Side-chain changes in a minibinder against RelE

The target is the addiction module toxin RelE from Atopobiaceae.

Target sequence: MTRQELFLELIDALSNIPGLTIEPIVFVEEARALDEAYPALEDLTPVVVAIIRAMKDLAAGRVSSSSLSLKLEGARSYHFQKNRSQGEKAELRIVYRILDNGALYILAFGNRWRPEAIYRRAAKHM

Starting 64-residue binder: MSEEGEGMSEEERRARKESLLRWLIAFILFAFTFIGEVDDPEDREKVRRRIIRILRRIIRALLQ

Here is the predicted structure of the unmutated complex.
């Protein structure tokens, strides 16, 4: 599978999740960040799979998230990890707001630290 | 009646269509900004077919 096909799988899967929305430019920016964070295809692949699963779990209400404060007041962060991550902490996040209609409005997703700290990326997208 | 099996509120229908429109725009932007040159002709055709498939699915959902 090529990198292009992998990102097409990502947007295909996310666009099929009821109650999940994103600003179009934010998706492009966060996909680019993910591409930069994981230059090797063998590293990127399990991360994309994990993000898709996490988005499904989040939208279905199967998981708990942390409330954020300061510049991100009103947003939440879901912490998770890719499968089989050896000795690594939960390095992945989905940062989002809950809209008045109950839908999840995605602000950022991907690596906690790379290429830029995820909470700084999310703050730009509030 | 507050809970009809077929009834989706006008607000829910509008929200769903707005979300699908955002995903369609995101998909178009992604396709034009992120899908660079694919060197292998066979891989290029696979990517193109997948783009068309996804586009058709989103448009069908929007037209419902």
């Amino acid at each position: 599978m090529t990198r292009q096909e992998l990102f097409l799988e990502l947007i295909d899967a996310l666009s099929n999740i009821p109650g999940l929305t994103i600003e179009p430019i934010v998706f492009v920016e966060e996909a680019r960040a993910l591409d930069e964070a994981y230059p090797a295809l063998e590293d990127l692949t399990p991360v994309v799979v994990a993000i898709i699963r996490a988005m499904k779990d989040l939208a279905a209400g199967r998981v708990s998230s942390s409330s954020l404060s300061l510049k991100l007041e009103g947003a939440r962060s879901y912490h998770f990890q890719k499968n089989r991550s050896q000795g690594e902490k939960a390095e992945l996040r989905i940062v989002y707001r809950i809209l008045d209609n109950g839908a999840l409005y995605i602000l950022a997703f991907g690596n906690r630290w790379r290429p830029e700290a995820i909470y700084r990326r999310a703050a730009k997208h509030m | 009646m507050s809970e009809e099996g077929e009834g989706m509120s006008e607000e829910e229908r509008r929200a769903r269509k707005e979300s699908l429109l955002r995903w369609l725009i995101a998909f178009i932007l992604f396709a034009f900004t992120f899908i660079g040159e694919v060197d292998d002709p066979e891989d290029r055709e696979k990517v193109r077919r997948r783009i068309i498939r996804i586009l058709r699915r989103i448009i069908r959902a929007l037209l419902q």

All structures and binding effects here are model predictions, and experiments might show something different.

The first variant is R22E+A26E, both in the binder's first helix. R22 forms a salt bridge with target E23 and rests on P24, while A26 sits against target P24 and F27. Predicted affinity falls sharply, with no reliable bound structure, so the starting design remains the reference for comparison. Probably E22 repels target E23, E26 buries a charge against nonpolar side chains, or both.

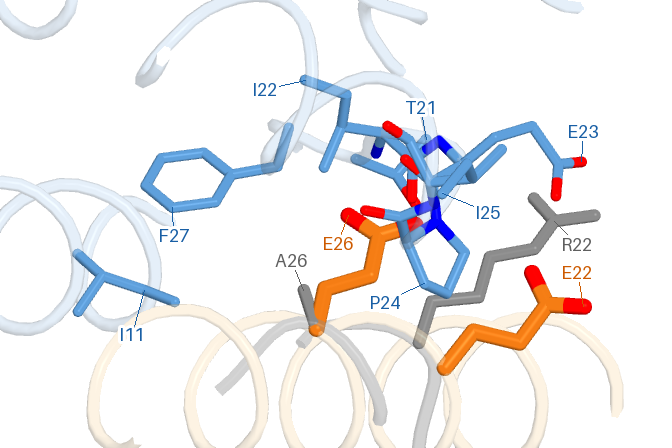
R22E+A26E overlaid on the reference pose near target E23, P24 and F27, with old side chains gray, new ones orange and target residues blue. In every panel, a dashed line is a polar contact in that particular model; the description keeps to bonds found in a majority of the models.

In S19Q+A26M+K46R, the binder's S19 hydrogen-bonds to the backbone of target L20, A26 lies on target P24 and F27, and K46, in the second helix, grazes target E5. The combination is predicted to be very damaging. Q19 and M26 keep those partners and R46 gains a salt bridge to E5, but binder W23 loses its hydrogen bond to target L20. Methionine may be too bulky for the alanine's spot.

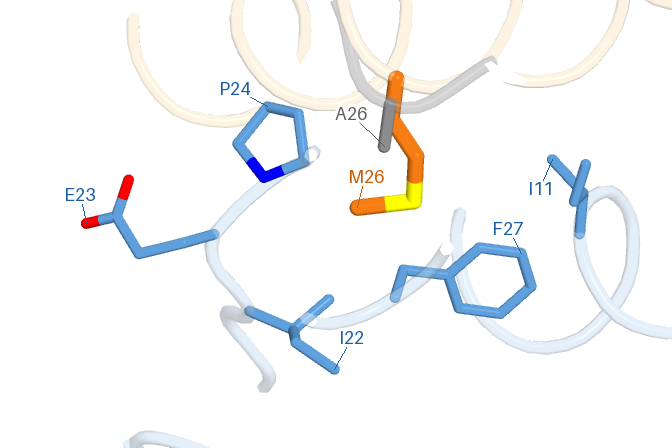
A26M beside target P24 and F27.

Next is E4I+S19Q+F27V. Binder E4 is in a loop with no lasting target contact, S19 bonds to the target L20 backbone, and F27 packs against target L8 and I11. Predicted affinity rises, and this becomes the reference. Q19 bonds to the target G19 backbone, V27 only brushes I11, and I4 stays clear. Binder F30 now reaches target I11, T33 meets V28, and E37 pairs with R32, although F30 and F34 give up other contacts. The smaller valine may let the helix resettle, but no change is tested alone.

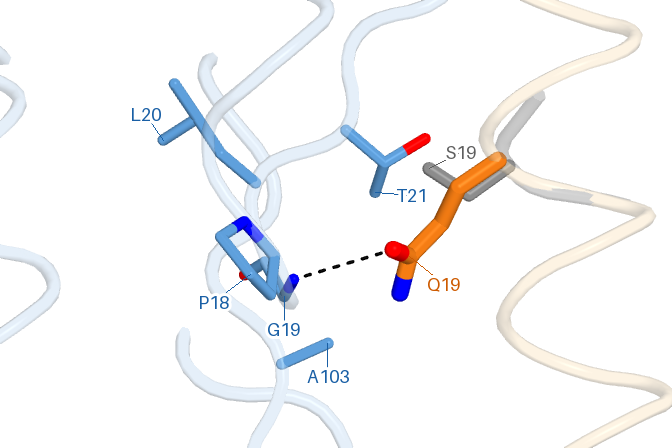
S19Q near target P18, G19 and L20.

W23L+T33E alters the same helix. W23 covers target I11, L14, S15, I22 and F27 in the starting structure, and T33 touches target V28. The pair is predicted to be advantageous and is carried into the reference. L23 packs on just L14 and S15, while E33 keeps V28 and adds a salt bridge to target R32. Binder R16 and Q19 gain bonds to the backbone of target S15 and L14, respectively. Both the new charge pair and a closer fit without the tryptophan could contribute.

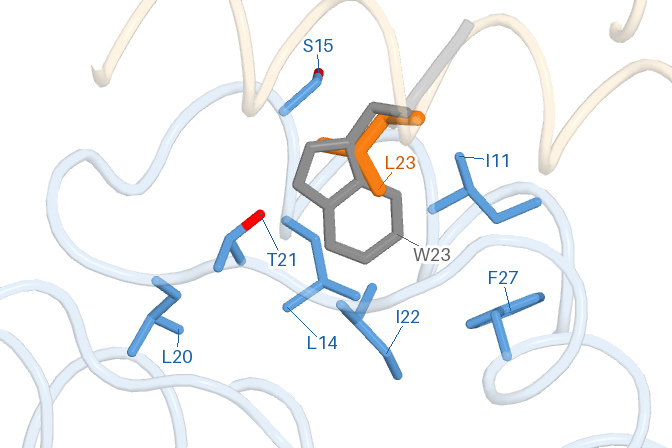
W23L among target I11, L14, S15 and I22.

L20Y+R22V+R57H touches both helices. Binder L20 rests on target S15, R22 engages target T21, E23 and P24, and R57 has a salt bridge to target D12 plus hydrogen bonds to S15 and N16. Predicted affinity drops steeply, and no credible complex emerges. Valine cannot make polar side-chain contacts, histidine is shorter than arginine and mostly neutral, and tyrosine adds bulk, so any of them could be responsible.

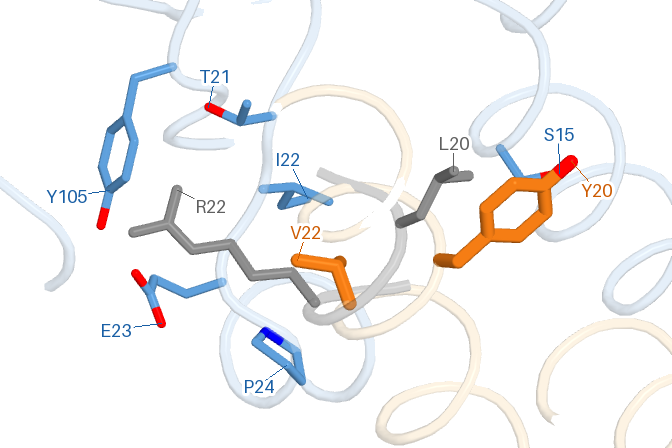
R22V and L20Y near target S15, T21, E23 and P24.

R16Y+R57K replaces the arginine bonded to the target S15 backbone and the one paired with target D12. This is predicted to be highly damaging, leaving the binding position uncertain. Lysine preserves the positive charge, so the stiff ring at 16 is the likelier cause.

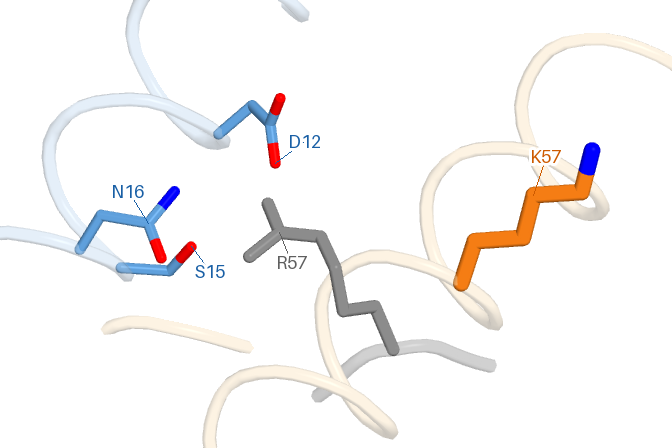
R57K overlaid on the reference pose by target D12, S15 and N16.

With Q19V+I51V, the residues replaced are a glutamine bonded to the backbone of target L14, I17 and L20, and an isoleucine packed on target L8. Predicted affinity falls a long way, without a dependable pose. Valine lacks the amide for those hydrogen bonds, and shortening 51 may also loosen the packing.

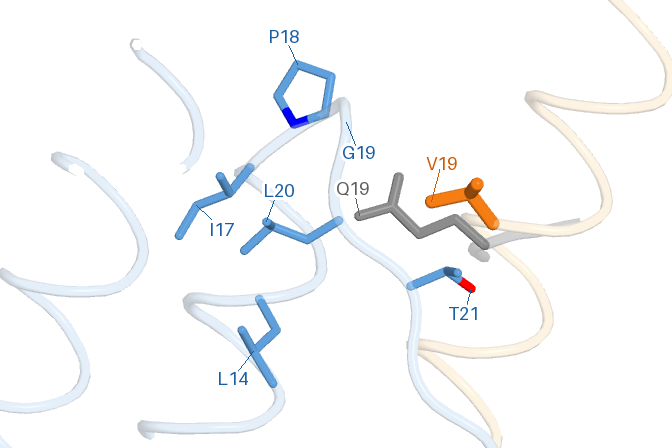
Q19V overlaid on the reference pose by target L14, I17 and L20.

M1L+P41E changes the binder's first residue and one early in its second helix, neither in steady contact with the target. Both are predicted to be tolerated, and the reference stays. L1 touches target N16, E41 makes no lasting contact, and binder R50 loses its packing on target E5. These positions seem peripheral.

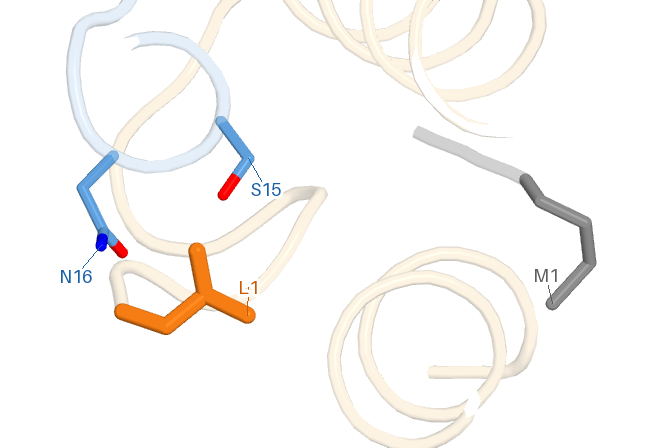
M1L near target S15 and N16, with the old binder overlaid on the new pose.

In A15D+R16Y+K46G, binder A15 grazes target N101, R16 bonds to the target S15 backbone, and K46 skims target E5. The predicted loss of affinity is large, with no trustworthy complex. R16Y has now appeared in two such losses, which adds suspicion without isolating it.

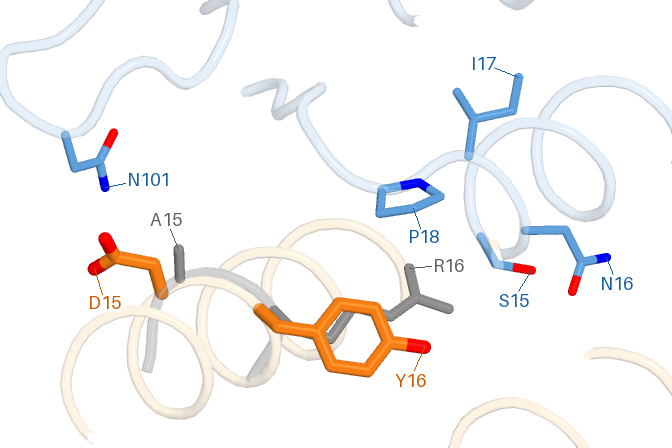
R16Y and A15D overlaid on the reference pose near target S15, P18 and N101.

E33Y+F34M+R50Y replaces E33, which pairs with target R32; F34, which lies on target A31 and R32; and R50, which packs on target E5 and L8 and pairs with E5. Predicted affinity falls heavily. Y33 keeps only its contact with target V28, M34 shifts to target F7, and Y50 retains its packing and hydrogen-bonds to target E9. The lost salt bridges or the missing ring at 34 could explain it.

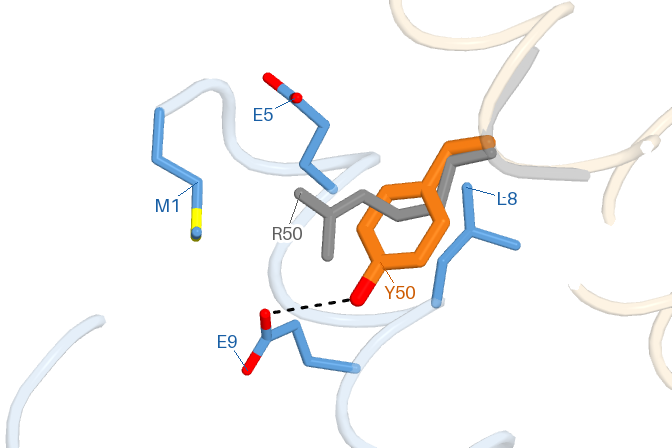
R50Y beside target E5, L8 and E9.

For E11R+L29T, binder E11 hardly reaches target N101, while L29 packs against target P24 and I25. The pair is predicted to be severely damaging, and the binder cannot be placed with confidence. Threonine is smaller, more polar and less suited to a helix than leucine, which may spoil that nonpolar contact, though the charge reversal could also matter.

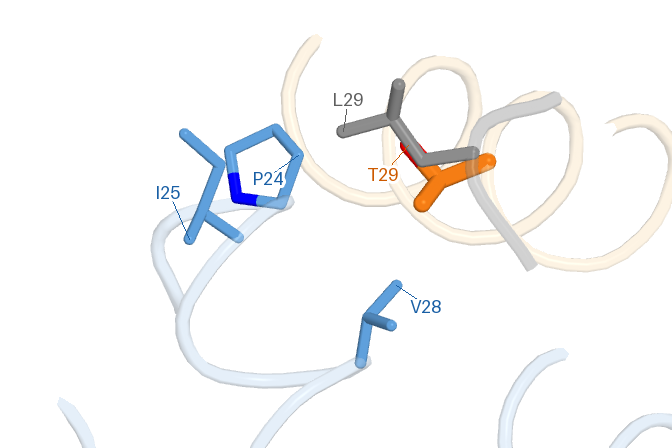
L29T overlaid on the reference pose by target P24, I25 and V28.

G5Q+L63A alters residues near the binder's two ends, neither regularly touching the target. Predicted affinity holds about level, so the reference is kept. The new side chains also stay off the target, which probably explains it.

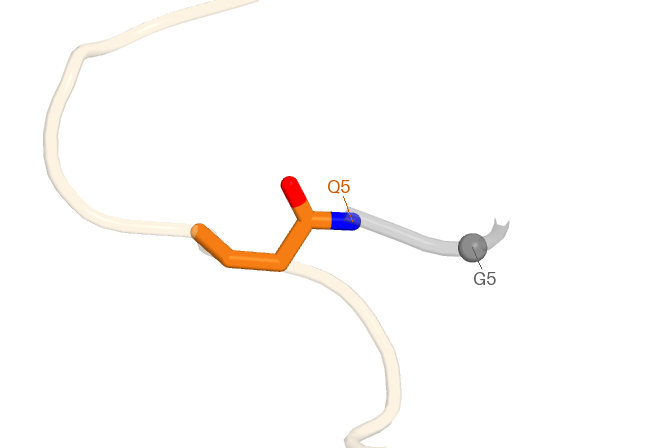
G5Q, with the old binder overlaid on the new pose and no target residue close enough to draw.

R22F+F34E swaps the arginine at target T21, E23 and P24 and the phenylalanine on target A31 and R32. Predicted affinity plunges, and no convincing pose is found. F22 cannot make the polar contacts, and E34, though it could in principle pair with R32, offers little nonpolar surface.

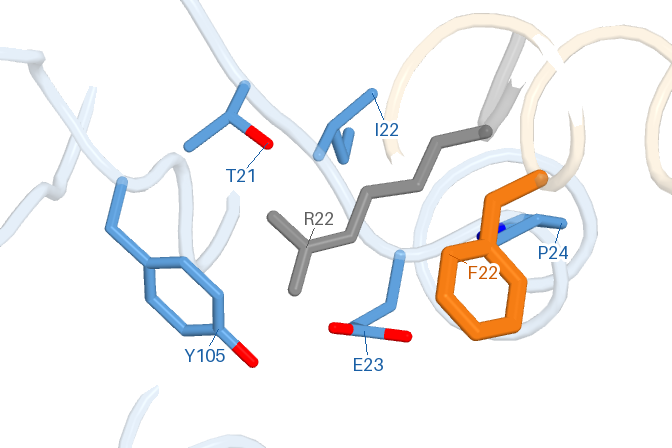
R22F near target T21, E23 and P24.

In R22H+R50K+L62I, R22 pairs with target E23, R50 pairs with target E5, and L62 has no steady partner. The set is predicted to be tolerated, without displacing the reference. H22 stays on target P24 and bonds to the target I22 backbone, K50 pairs with target E9 instead, and I62 remains clear. A hydrogen bond can apparently stand in for the salt bridge at 22.

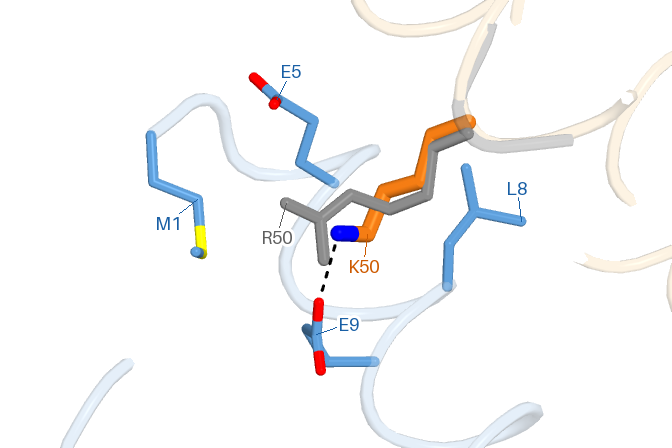
R50K beside target E5, L8 and E9.

F34H+R50W changes the binder residues lying on target A31 and R32 and on target E5 and L8. A large fall in affinity is predicted, with no reliable complex. Histidine may be too polar at 34, or tryptophan too bulky at 50.

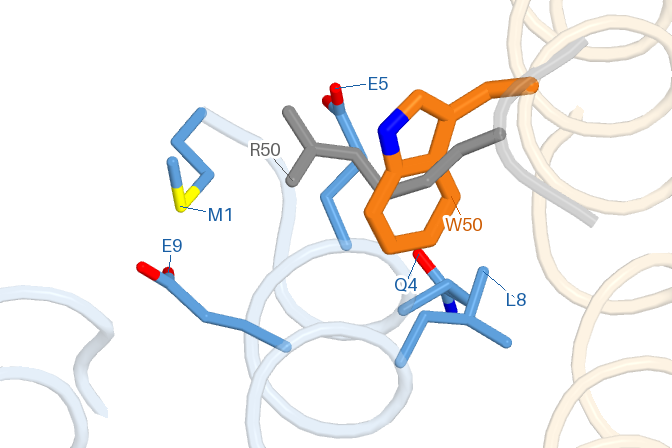
R50W overlaid on the reference pose by target E5, L8 and E9.

R22H+K46G+R50K revisits the arginines paired with target E23 and E5, along with the lysine that skims E5. Predicted affinity is essentially unchanged, and the reference stands. H22 bonds to target T21 and the I22 backbone, K50 again pairs with E9, and G46 hardly meets the target. K46 seems dispensable, which points to A15D or R16Y in the earlier variant containing K46G.

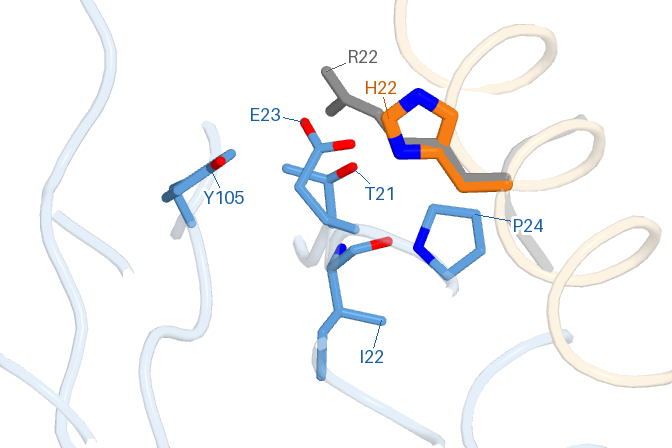
R22H near target T21, I22 and P24.

A26D+E33M+R50K replaces the alanine on target P24 and F27, the glutamate paired with target R32, and the arginine paired with target E5. This is predicted to be strongly damaging, and the pose is unresolved. Since R50K is tolerated elsewhere, the likelier causes are a buried charge at 26 or the loss of charge at 33.

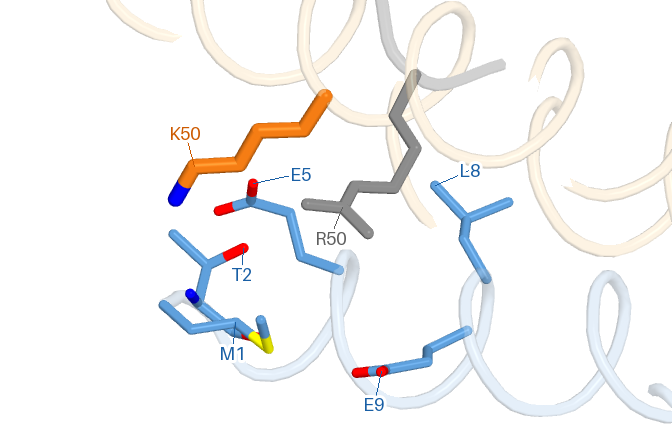
R50K overlaid on the reference pose near target E5, L8 and E9.

In L23M+R50A+I52E, binder L23 packs on target L14 and S15, R50 engages target E5 and L8, and I52 has no steady contact. Predicted affinity barely moves, leaving the reference in place. M23 additionally reaches target I11, A50 makes only glancing contact, and E52 stays clear. Binder R53 picks up a salt bridge to target E9, perhaps compensating for R50.

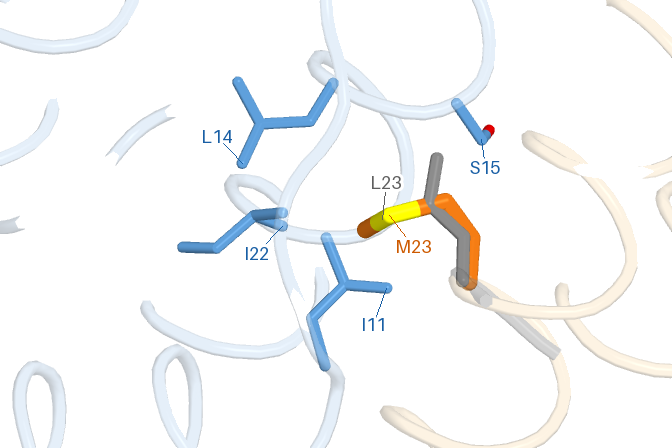
L23M among target I11, L14 and S15.

R22K+R57K changes the arginines paired with target E23 and D12. Both lysines are predicted to be tolerated, and the reference is retained. They keep the salt bridges, and K57 still bonds to target S15 and N16. This makes R16Y the probable cause of the loss predicted for R16Y+R57K.

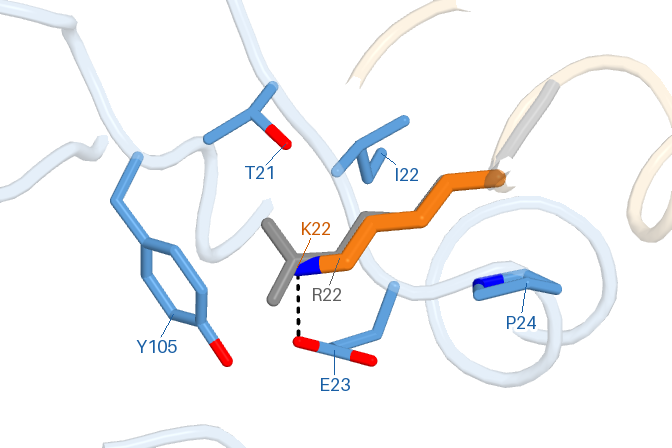
R22K beside target T21, E23 and P24.

The best design overall carries E4I+S19Q+W23L+F27V+T33E. Its modelled interface is confident, and it is predicted to bind far better than the start.

Final sequence: MSEIGEGMSEEERRARKEQLLRLLIAVILFAFEFIGEVDDPEDREKVRRRIIRILRRIIRALLQ

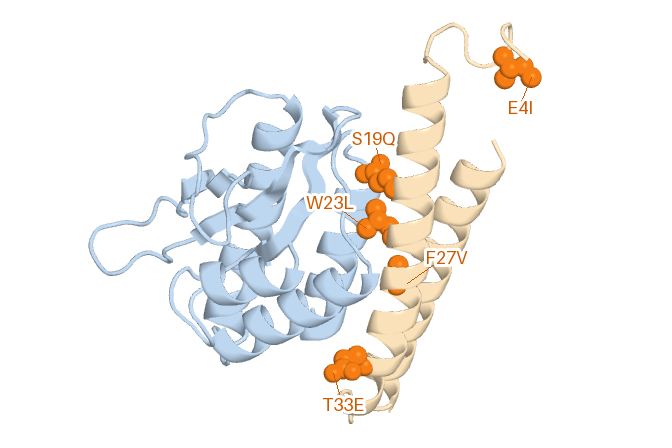
The whole final complex, with the target pale blue, the binder pale orange and side chains that differ from the start as orange spheres.

For this target, the predictions favor a nonpolar center of modest bulk with polar contacts around it. Binder L23 (or methionine), V27, F30, I51 and I54 cover the target's L8, I11 and L14 face, while A26 and L29 sit on target P24. Every variant that enlarges or charges A26, or replaces L29 or F34, is predicted to bind much worse, although always alongside other changes.

Around that center, the predictions favor R16 and Q19 to hydrogen-bond with the target backbone, E33 and E37 facing target R32, and arginine or lysine at 57 facing target D12. Position 22 accepts arginine, lysine or histidine, which can all make polar contacts near target T21 to E23. Position 50 accepts lysine or even alanine, and the binder's ends appear permissive. The changes best avoided, on this computed and mostly combined evidence, are acidic or nonpolar residues at 22, large aromatics at 16 or 50, and loss of the amide at 19 or the negative charge at 33.